Scientist: The target is a bacterial putative toxin-antitoxin system toxin component of the PIN family.

Target sequence: MTIAPKRKPVRVVVDTNVLISAILFGGNPERLLDLAEEGRIQLILSPEIIDEMKGVLMKKFGFDRNMVESVASFVQELSEMVVPSQKLKIIRRDADNRILECAIEGGASCIISGDKRHILPLKEFRGIKILSPSDFLKFMESEV

Starting nanobody, numbered sequentially: EVQLVESGGGLVQAGGSLRLSCVASGIGKFFRFTAWYRQPPGNERDWVATIYRRYVELADSVKGRFTVSRDNAKNTLYLQMNSLEPEDTATYYCWDAALKIWGQGTLVTVSS

Predicted structure:
Amino acid sequence: MTIAPKRKPVRVVVDTNVLISAILFGGNPERLLDLAEEGRIQLILSPEIIDEMKGVLMKKFGFDRNMVESVASFVQELSEMVVPSQKLKIIRRDADNRILECAIEGGASCIISGDKRHILPLKEFRGIKILSPSDFLKFMESEV
Amino acid sequence: EVQLVESGGGLVQAGGSLRLSCVASGIGKFFRFTAWYRQPPGNERDWVATIYRRYVELADSVKGRFTVSRDNAKNTLYLQMNSLEPEDTATYYCWDAALKIWGQGTLVTVSS
């Protein structure tokens, strides 16, 4: 008798731009939402990442408060929320340190980012893989 | 060129129902993250509902009375309005977040 292996979702943190792209524009970032709805990944978020997303939606995309809260509610429903206790100063752009802090607090295996200047060059942070959306999707196919 | 066209508005007595449609025309995929808004006469636009994938959120003032759905094959977004009240009187608009475009609106008038 062979019992199928029990699979736990891969715990991931996404940077703010990947999250916004997933919601508004599709492509590889949107595939991450599919994986989350299928239970293959568990998105991890923090209040700081949510607040950054809200700010970008309002300032860059012209969202009013109600639409911003609607997006936030959707994202929170799909995610596990954590409150980081640790403040880091690893990356020069301090907002990006909020991504690292969330990943540590939430026990993430991966950080998914399109930021070729600050986040992706780290490649790995304390055992946490840092991948682009496309590389993460390739990683998921090899992990079956 | 992409356009959103709302329809289904009209005059209805309090307690009545209307079904609004928002049809997208043009080339492309529509209605990824979309919303219904309304603008009462002489007032600002107010958010009514959001729809994205299977997620729907409604403003507190319309919960239990309005529902939102979409038909991707017809490129159409729907707003079913039941138990209408005079304060629901407004021009109703659909909005697509990714394209940042509004429809032209359809007027709903609810009389006592």

Colleague: All structures and effects on binding here are computed predictions, not measurements.

Scientist: What does F31R do in the binder's CDR1?

Colleague: It is predicted to be beneficial and becomes the incumbent. F31 has no steady partner, whereas arginine grazes target E30, so a favorable charge may help. Binder F33 and R53 also gain contact with target F74.

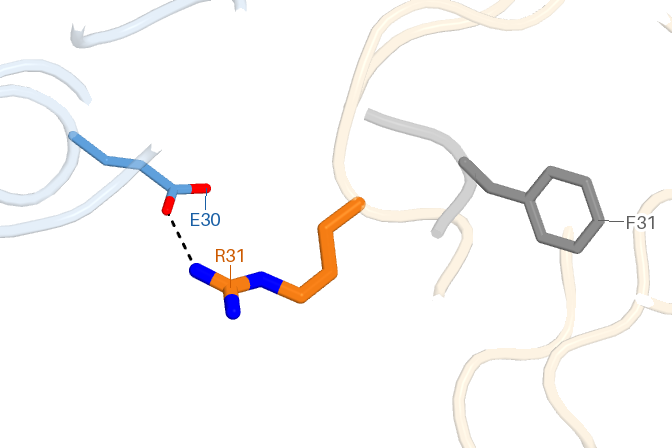
F31R near target E30, with the old side chain gray, the new one orange and target residues blue. Each close-up shows one of several predicted models, with close polar atoms joined by dashes; the description keeps to bonds found in a majority of the models.

Scientist: And R31Y at the same position?

Colleague: It ranks worse, so R31 stays. Tyrosine gives up the light touch on target E30 without finding a steady replacement, and binder R53 loses target L33 and F74.

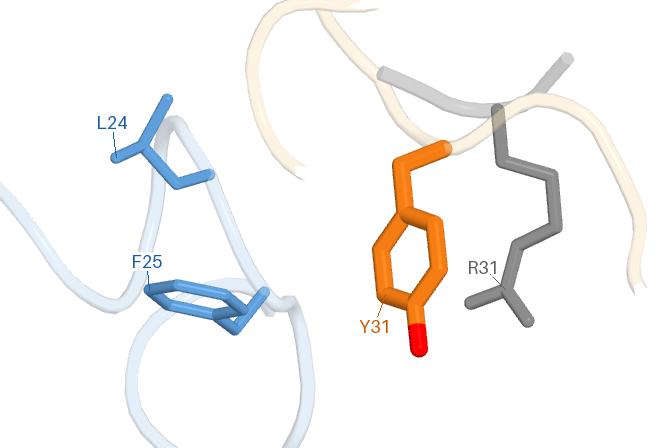
R31Y, with target L24 and F25.

Scientist: What about T50S in CDR2?

Colleague: Predicted binding is weaker. Binder T50 rests against target M67 and S70 and hydrogen-bonds to S70, while serine only brushes them. Both have a hydroxyl, so threonine's methyl probably fills space and helps orient that bond.

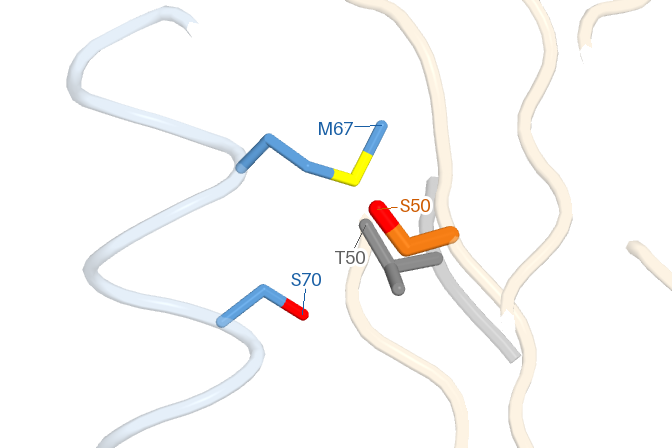
T50S, with target M67 and S70.

Scientist: How does F33Y in CDR1 fare?

Colleague: It is a large predicted loss. Binder F33 sits among target I23, M67, V71 and F74. Tyrosine adds hydrogen bonds to target S70 and the V71 backbone but loses F74. Those bonds apparently cannot repay the cost of fitting a hydroxyl into a hydrophobic pocket.

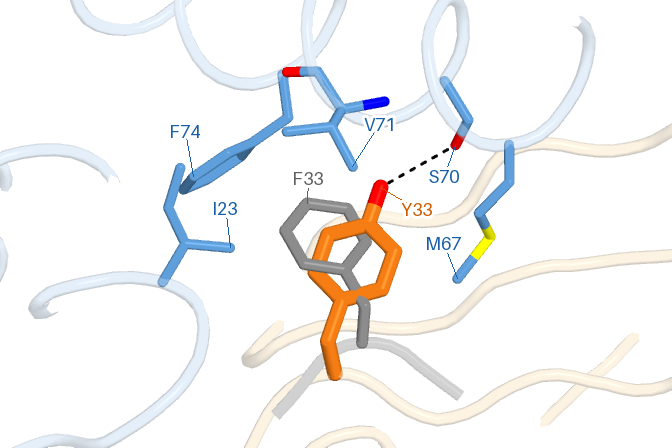
F33Y among target I23, M67, S70, V71 and F74.

Scientist: What happens with T50P+R53L, both in CDR2?

Colleague: The variant is a poorer predicted binder. Proline keeps target M67 but has no hydroxyl for S70. Leucine still meets target L33 and F74 but gives up arginine's salt bridges to E30, D34 and E37. Either edit could be responsible.

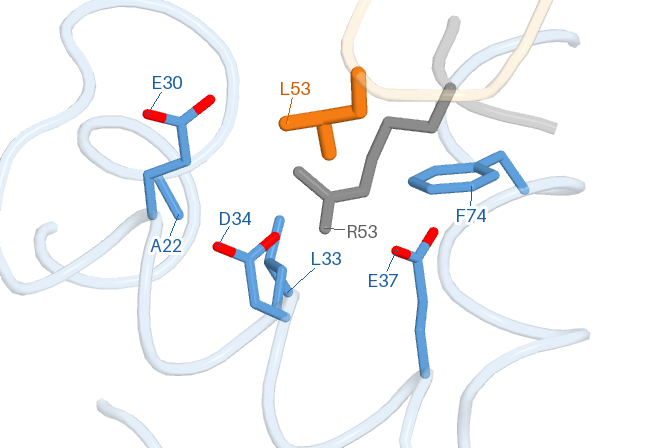
R53L, with target E30, L33, D34, E37 and F74.

Scientist: And Y55V, further along CDR2?

Colleague: That edit is predicted to be deleterious. Binder Y55 lies along a target helix, across S70, S73, F74 and E77. Valine reaches only F74 and seems too short to cover this surface. Binder T50 also loses its hydrogen bond.

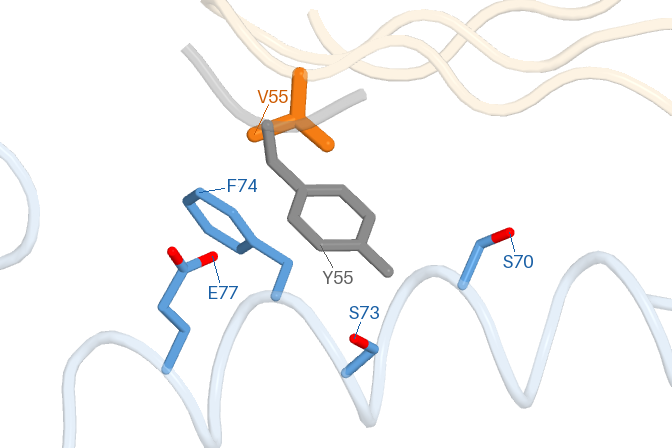
Y55V beside target S70, S73, F74 and E77.

Scientist: What does R32G+E57M do across CDR1 and CDR2?

Colleague: It ranks better, and both edits join the incumbent. Glycine gives up arginine's hydrogen bonds to the backbone of target L24 and F25, and just skims I23. Methionine trades glutamate's hydrogen bond to target S70 for packing against E69 and S70. Removing a negative charge near E69 may help, as may a more flexible CDR1, but their effects cannot be separated.

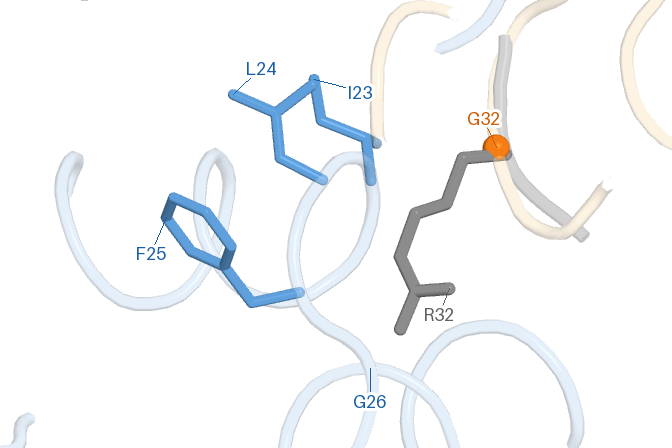
R32G, with target I23, L24, F25 and G26.

Scientist: How about Y52F+R53N in CDR2?

Colleague: Predicted binding is far weaker. Phenylalanine keeps target F74 but exchanges L33 for I23. Asparagine hydrogen-bonds to target E30 and D34, replacing salt bridges to those residues and E37. Losing the charge facing this acidic patch is a plausible cause, though the ring's contacts shift too and binder T50 loses its hydrogen bond.

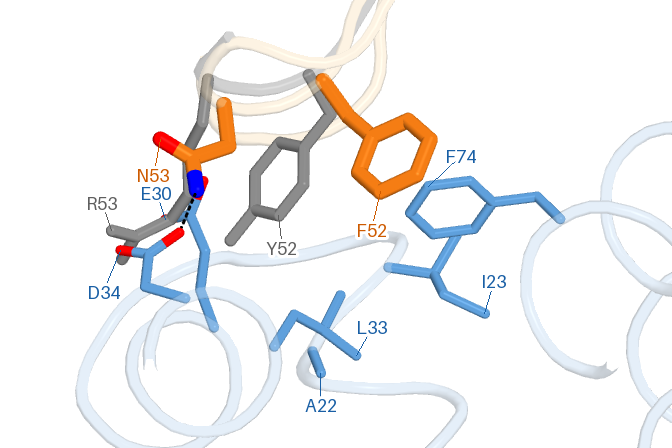
Y52F+R53N, with target I23, E30, L33, D34 and F74.

Scientist: What comes of F33N+T50S?

Colleague: It ranks far worse. The binder cannot be placed reliably, so the new contacts are unknown. Both original residues meet target M67, and making them smaller and more polar may undermine the hydrophobic center of the interface.

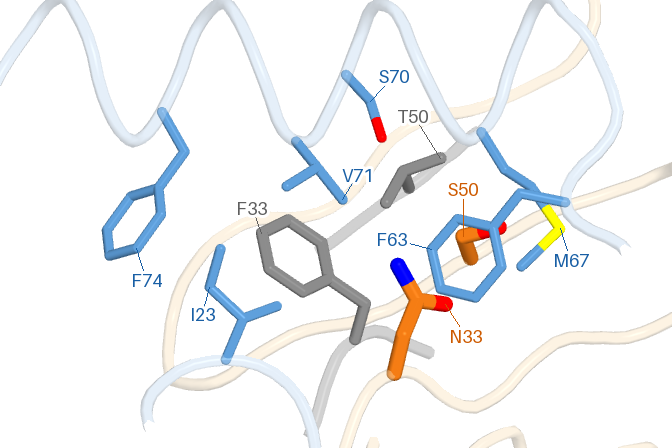
F33N+T50S, with target I23, M67, S70, V71 and F74.

Scientist: And a pair of tyrosines, R31Y+M57Y?

Colleague: The pair is predicted to be about neutral, so the incumbent stays. Binder Y31 replaces a hydrogen bond to the target F25 backbone with one to E30, and lies against F25 and G26. Binder Y57 spreads over target S70, S73 and F74, bonding to E77 and the F74 backbone. Losses elsewhere, including binder F33's contact with target M67, may offset these additions.

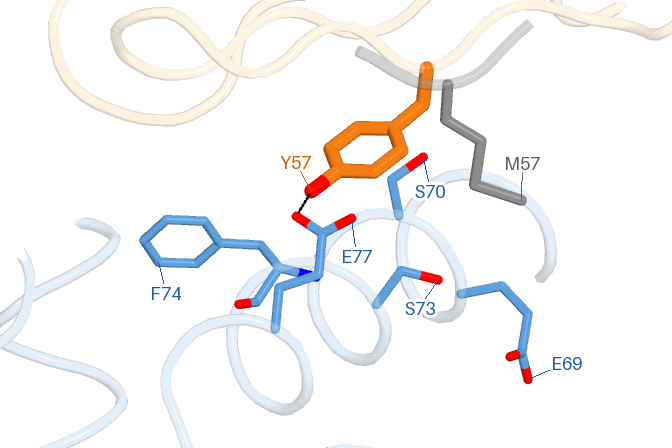
M57Y along target E69, S70, S73, F74 and E77.

Scientist: What does F33Y do in the present incumbent?

Colleague: Again it gives a far poorer predicted binder. Tyrosine bonds to target S70 but now loses both M67 and F74. The same result in two backgrounds suggests that the pocket prefers a purely nonpolar ring.

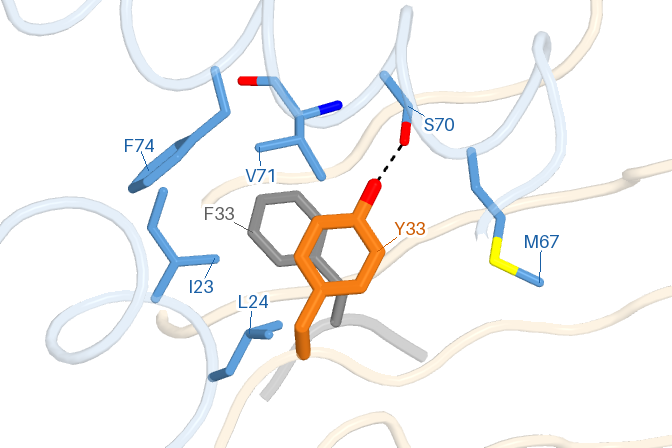
F33Y, with target I23, L24, M67, S70, V71 and F74.

Scientist: How does T50A compare?

Colleague: It is predicted to be strongly deleterious. Alanine cannot hydrogen-bond to target S70 and scarcely reaches M67. Binder F33 also loses target F74, and framework Y37 of the binder loses target D64, so threonine may help seat the surrounding interface.

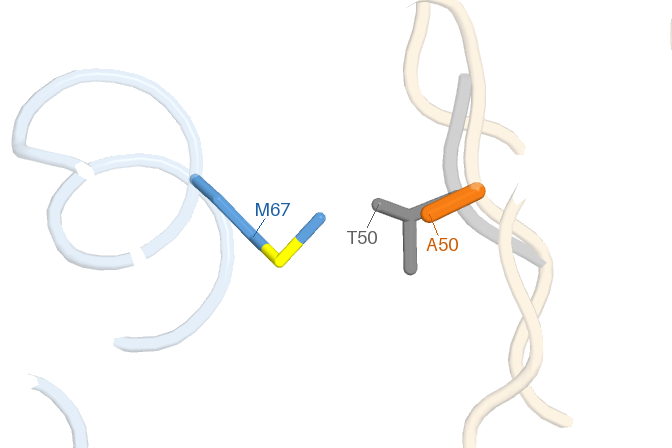
T50A near target M67.

Scientist: What about T50L+A98I, which also changes CDR3?

Colleague: That is a large predicted loss, with no dependable placement of the binder. Leucine lacks the hydroxyl for target S70 and may be too bulky there. Binder A98 only grazes target L24, but harm from isoleucine cannot be excluded.

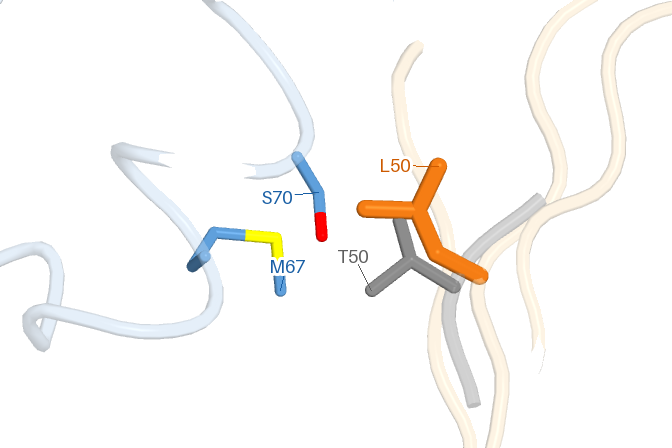
T50L, with target M67 and S70.

Scientist: And F33A+W95Y, in CDR1 and CDR3?

Colleague: The variant ranks far worse. Alanine keeps only faint contact with target I23, M67 and V71. Binder W95 lies against target F63 and M67, whereas tyrosine finds no lasting partner. Both edits remove hydrophobic packing, so both may contribute.

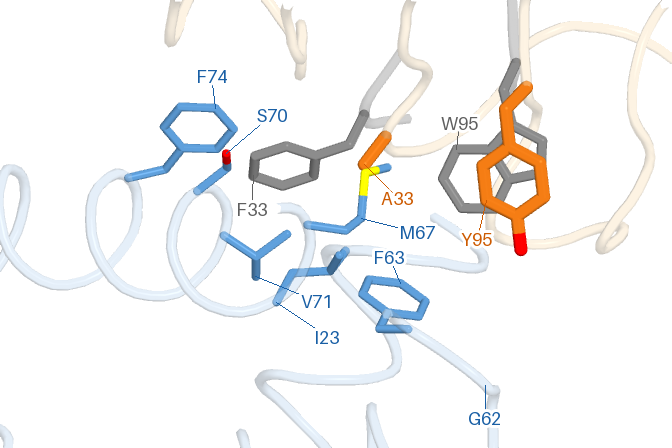
F33A+W95Y, with target I23, F63, M67, V71 and F74.

Scientist: Where does Y52V+W95D land?

Colleague: Predicted binding is much weaker. Valine keeps target F74 but loses L33. Aspartate loses target F63 and hardly meets M67. Removing two aromatic side chains while putting a charge beside a nonpolar patch probably explains it, although neither edit is isolated.

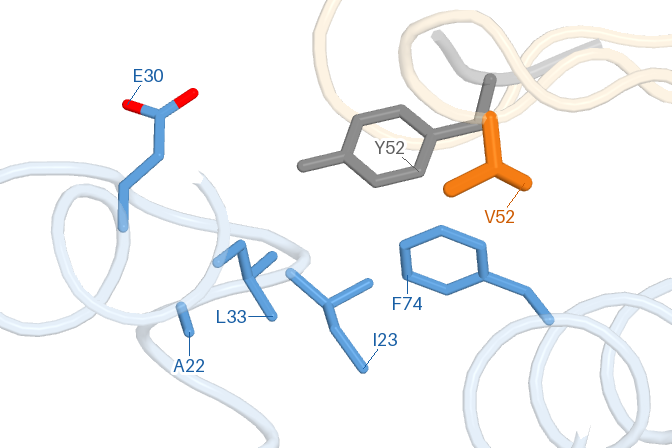
Y52V, with target I23, E30, L33 and F74.

Scientist: What does Y55F+A98R do?

Colleague: It is a predicted gain and becomes the incumbent. Phenylalanine keeps target S70, S73, F74 and E77, so tyrosine's hydroxyl looks dispensable. Where alanine only brushes target L24, arginine settles against it, hydrogen-bonds to the A22 and I23 backbone, and forms a salt bridge with E30. These contacts could explain the gain, but neither edit appears alone.

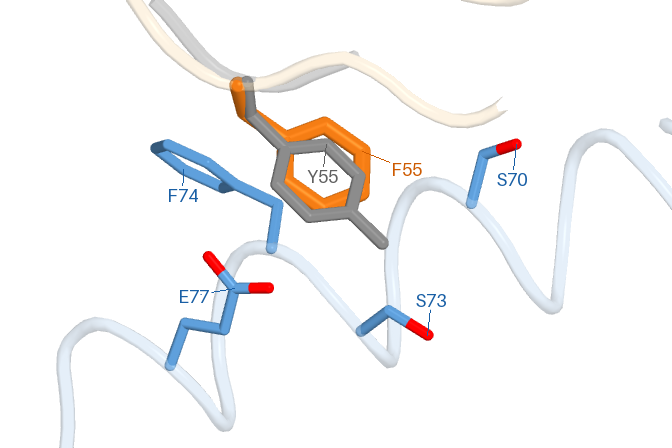
Y55F beside target S70, S73, F74 and E77.

Scientist: And R53Y+R98I?

Colleague: It is a far poorer predicted binder, so both arginines stay. Tyrosine offers a hydrogen bond to target E30 in place of salt bridges to E30, D34 and E37. Isoleucine keeps only target L24. Binder R54 picks up a salt bridge to target E37, apparently too little to compensate.

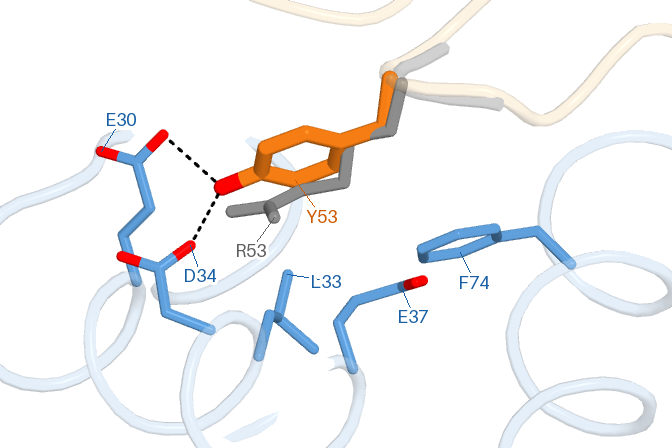
R53Y, with target E30, L33, D34, E37 and F74.

Scientist: Which design is best overall?

Colleague: The one carrying F31R+R32G+Y55F+E57M+A98R. It ranks far better than the start, and its interface is predicted with confidence.

Final sequence: EVQLVESGGGLVQAGGSLRLSCVASGIGKFRGFTAWYRQPPGNERDWVATIYRRFVMLADSVKGRFTVSRDNAKNTLYLQMNSLEPEDTATYYCWDARLKIWGQGTLVTVSS

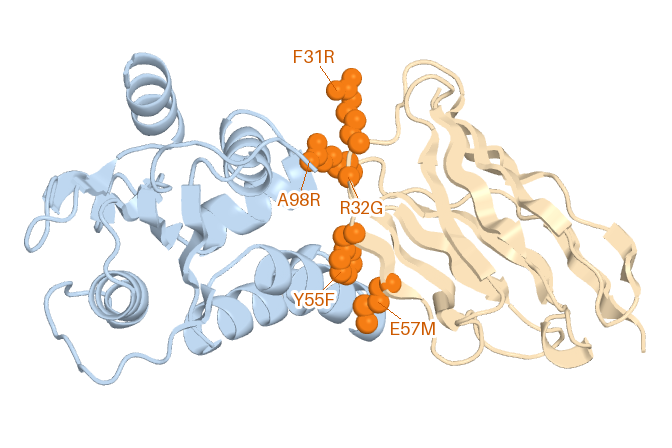
The final complex, with the target pale blue, the binder pale orange and side chains that differ from the start as orange spheres.

Scientist: So what does this target want from a binder?

Colleague: The predictions favor a hydrophobic center with positive charge beside it. Binder F33 supplies a nonpolar ring for target I23, M67, V71 and F74, and binder W95 covers target F63 and M67. Binder position 50 favors threonine, which combines compact packing with a hydrogen bond to target S70.

Around these, the predictions favor aromatic rings at binder positions 52 and 55, flanking target F74, and arginines at binder positions 53 and 98. R53 spans target E30, D34 and E37, while R98 reaches target E30 and nearby backbone. Evidence for binder positions 52, 53, 95 and 98 comes only from paired edits, so it is less certain.

The changes to avoid are adding polarity at binder position 33, replacing T50, shrinking the interface aromatics and removing the charges that face the acidic patch. Extra hydrogen bonds alone do not ensure stronger predicted binding, especially when hydrophobic packing is lost in exchange.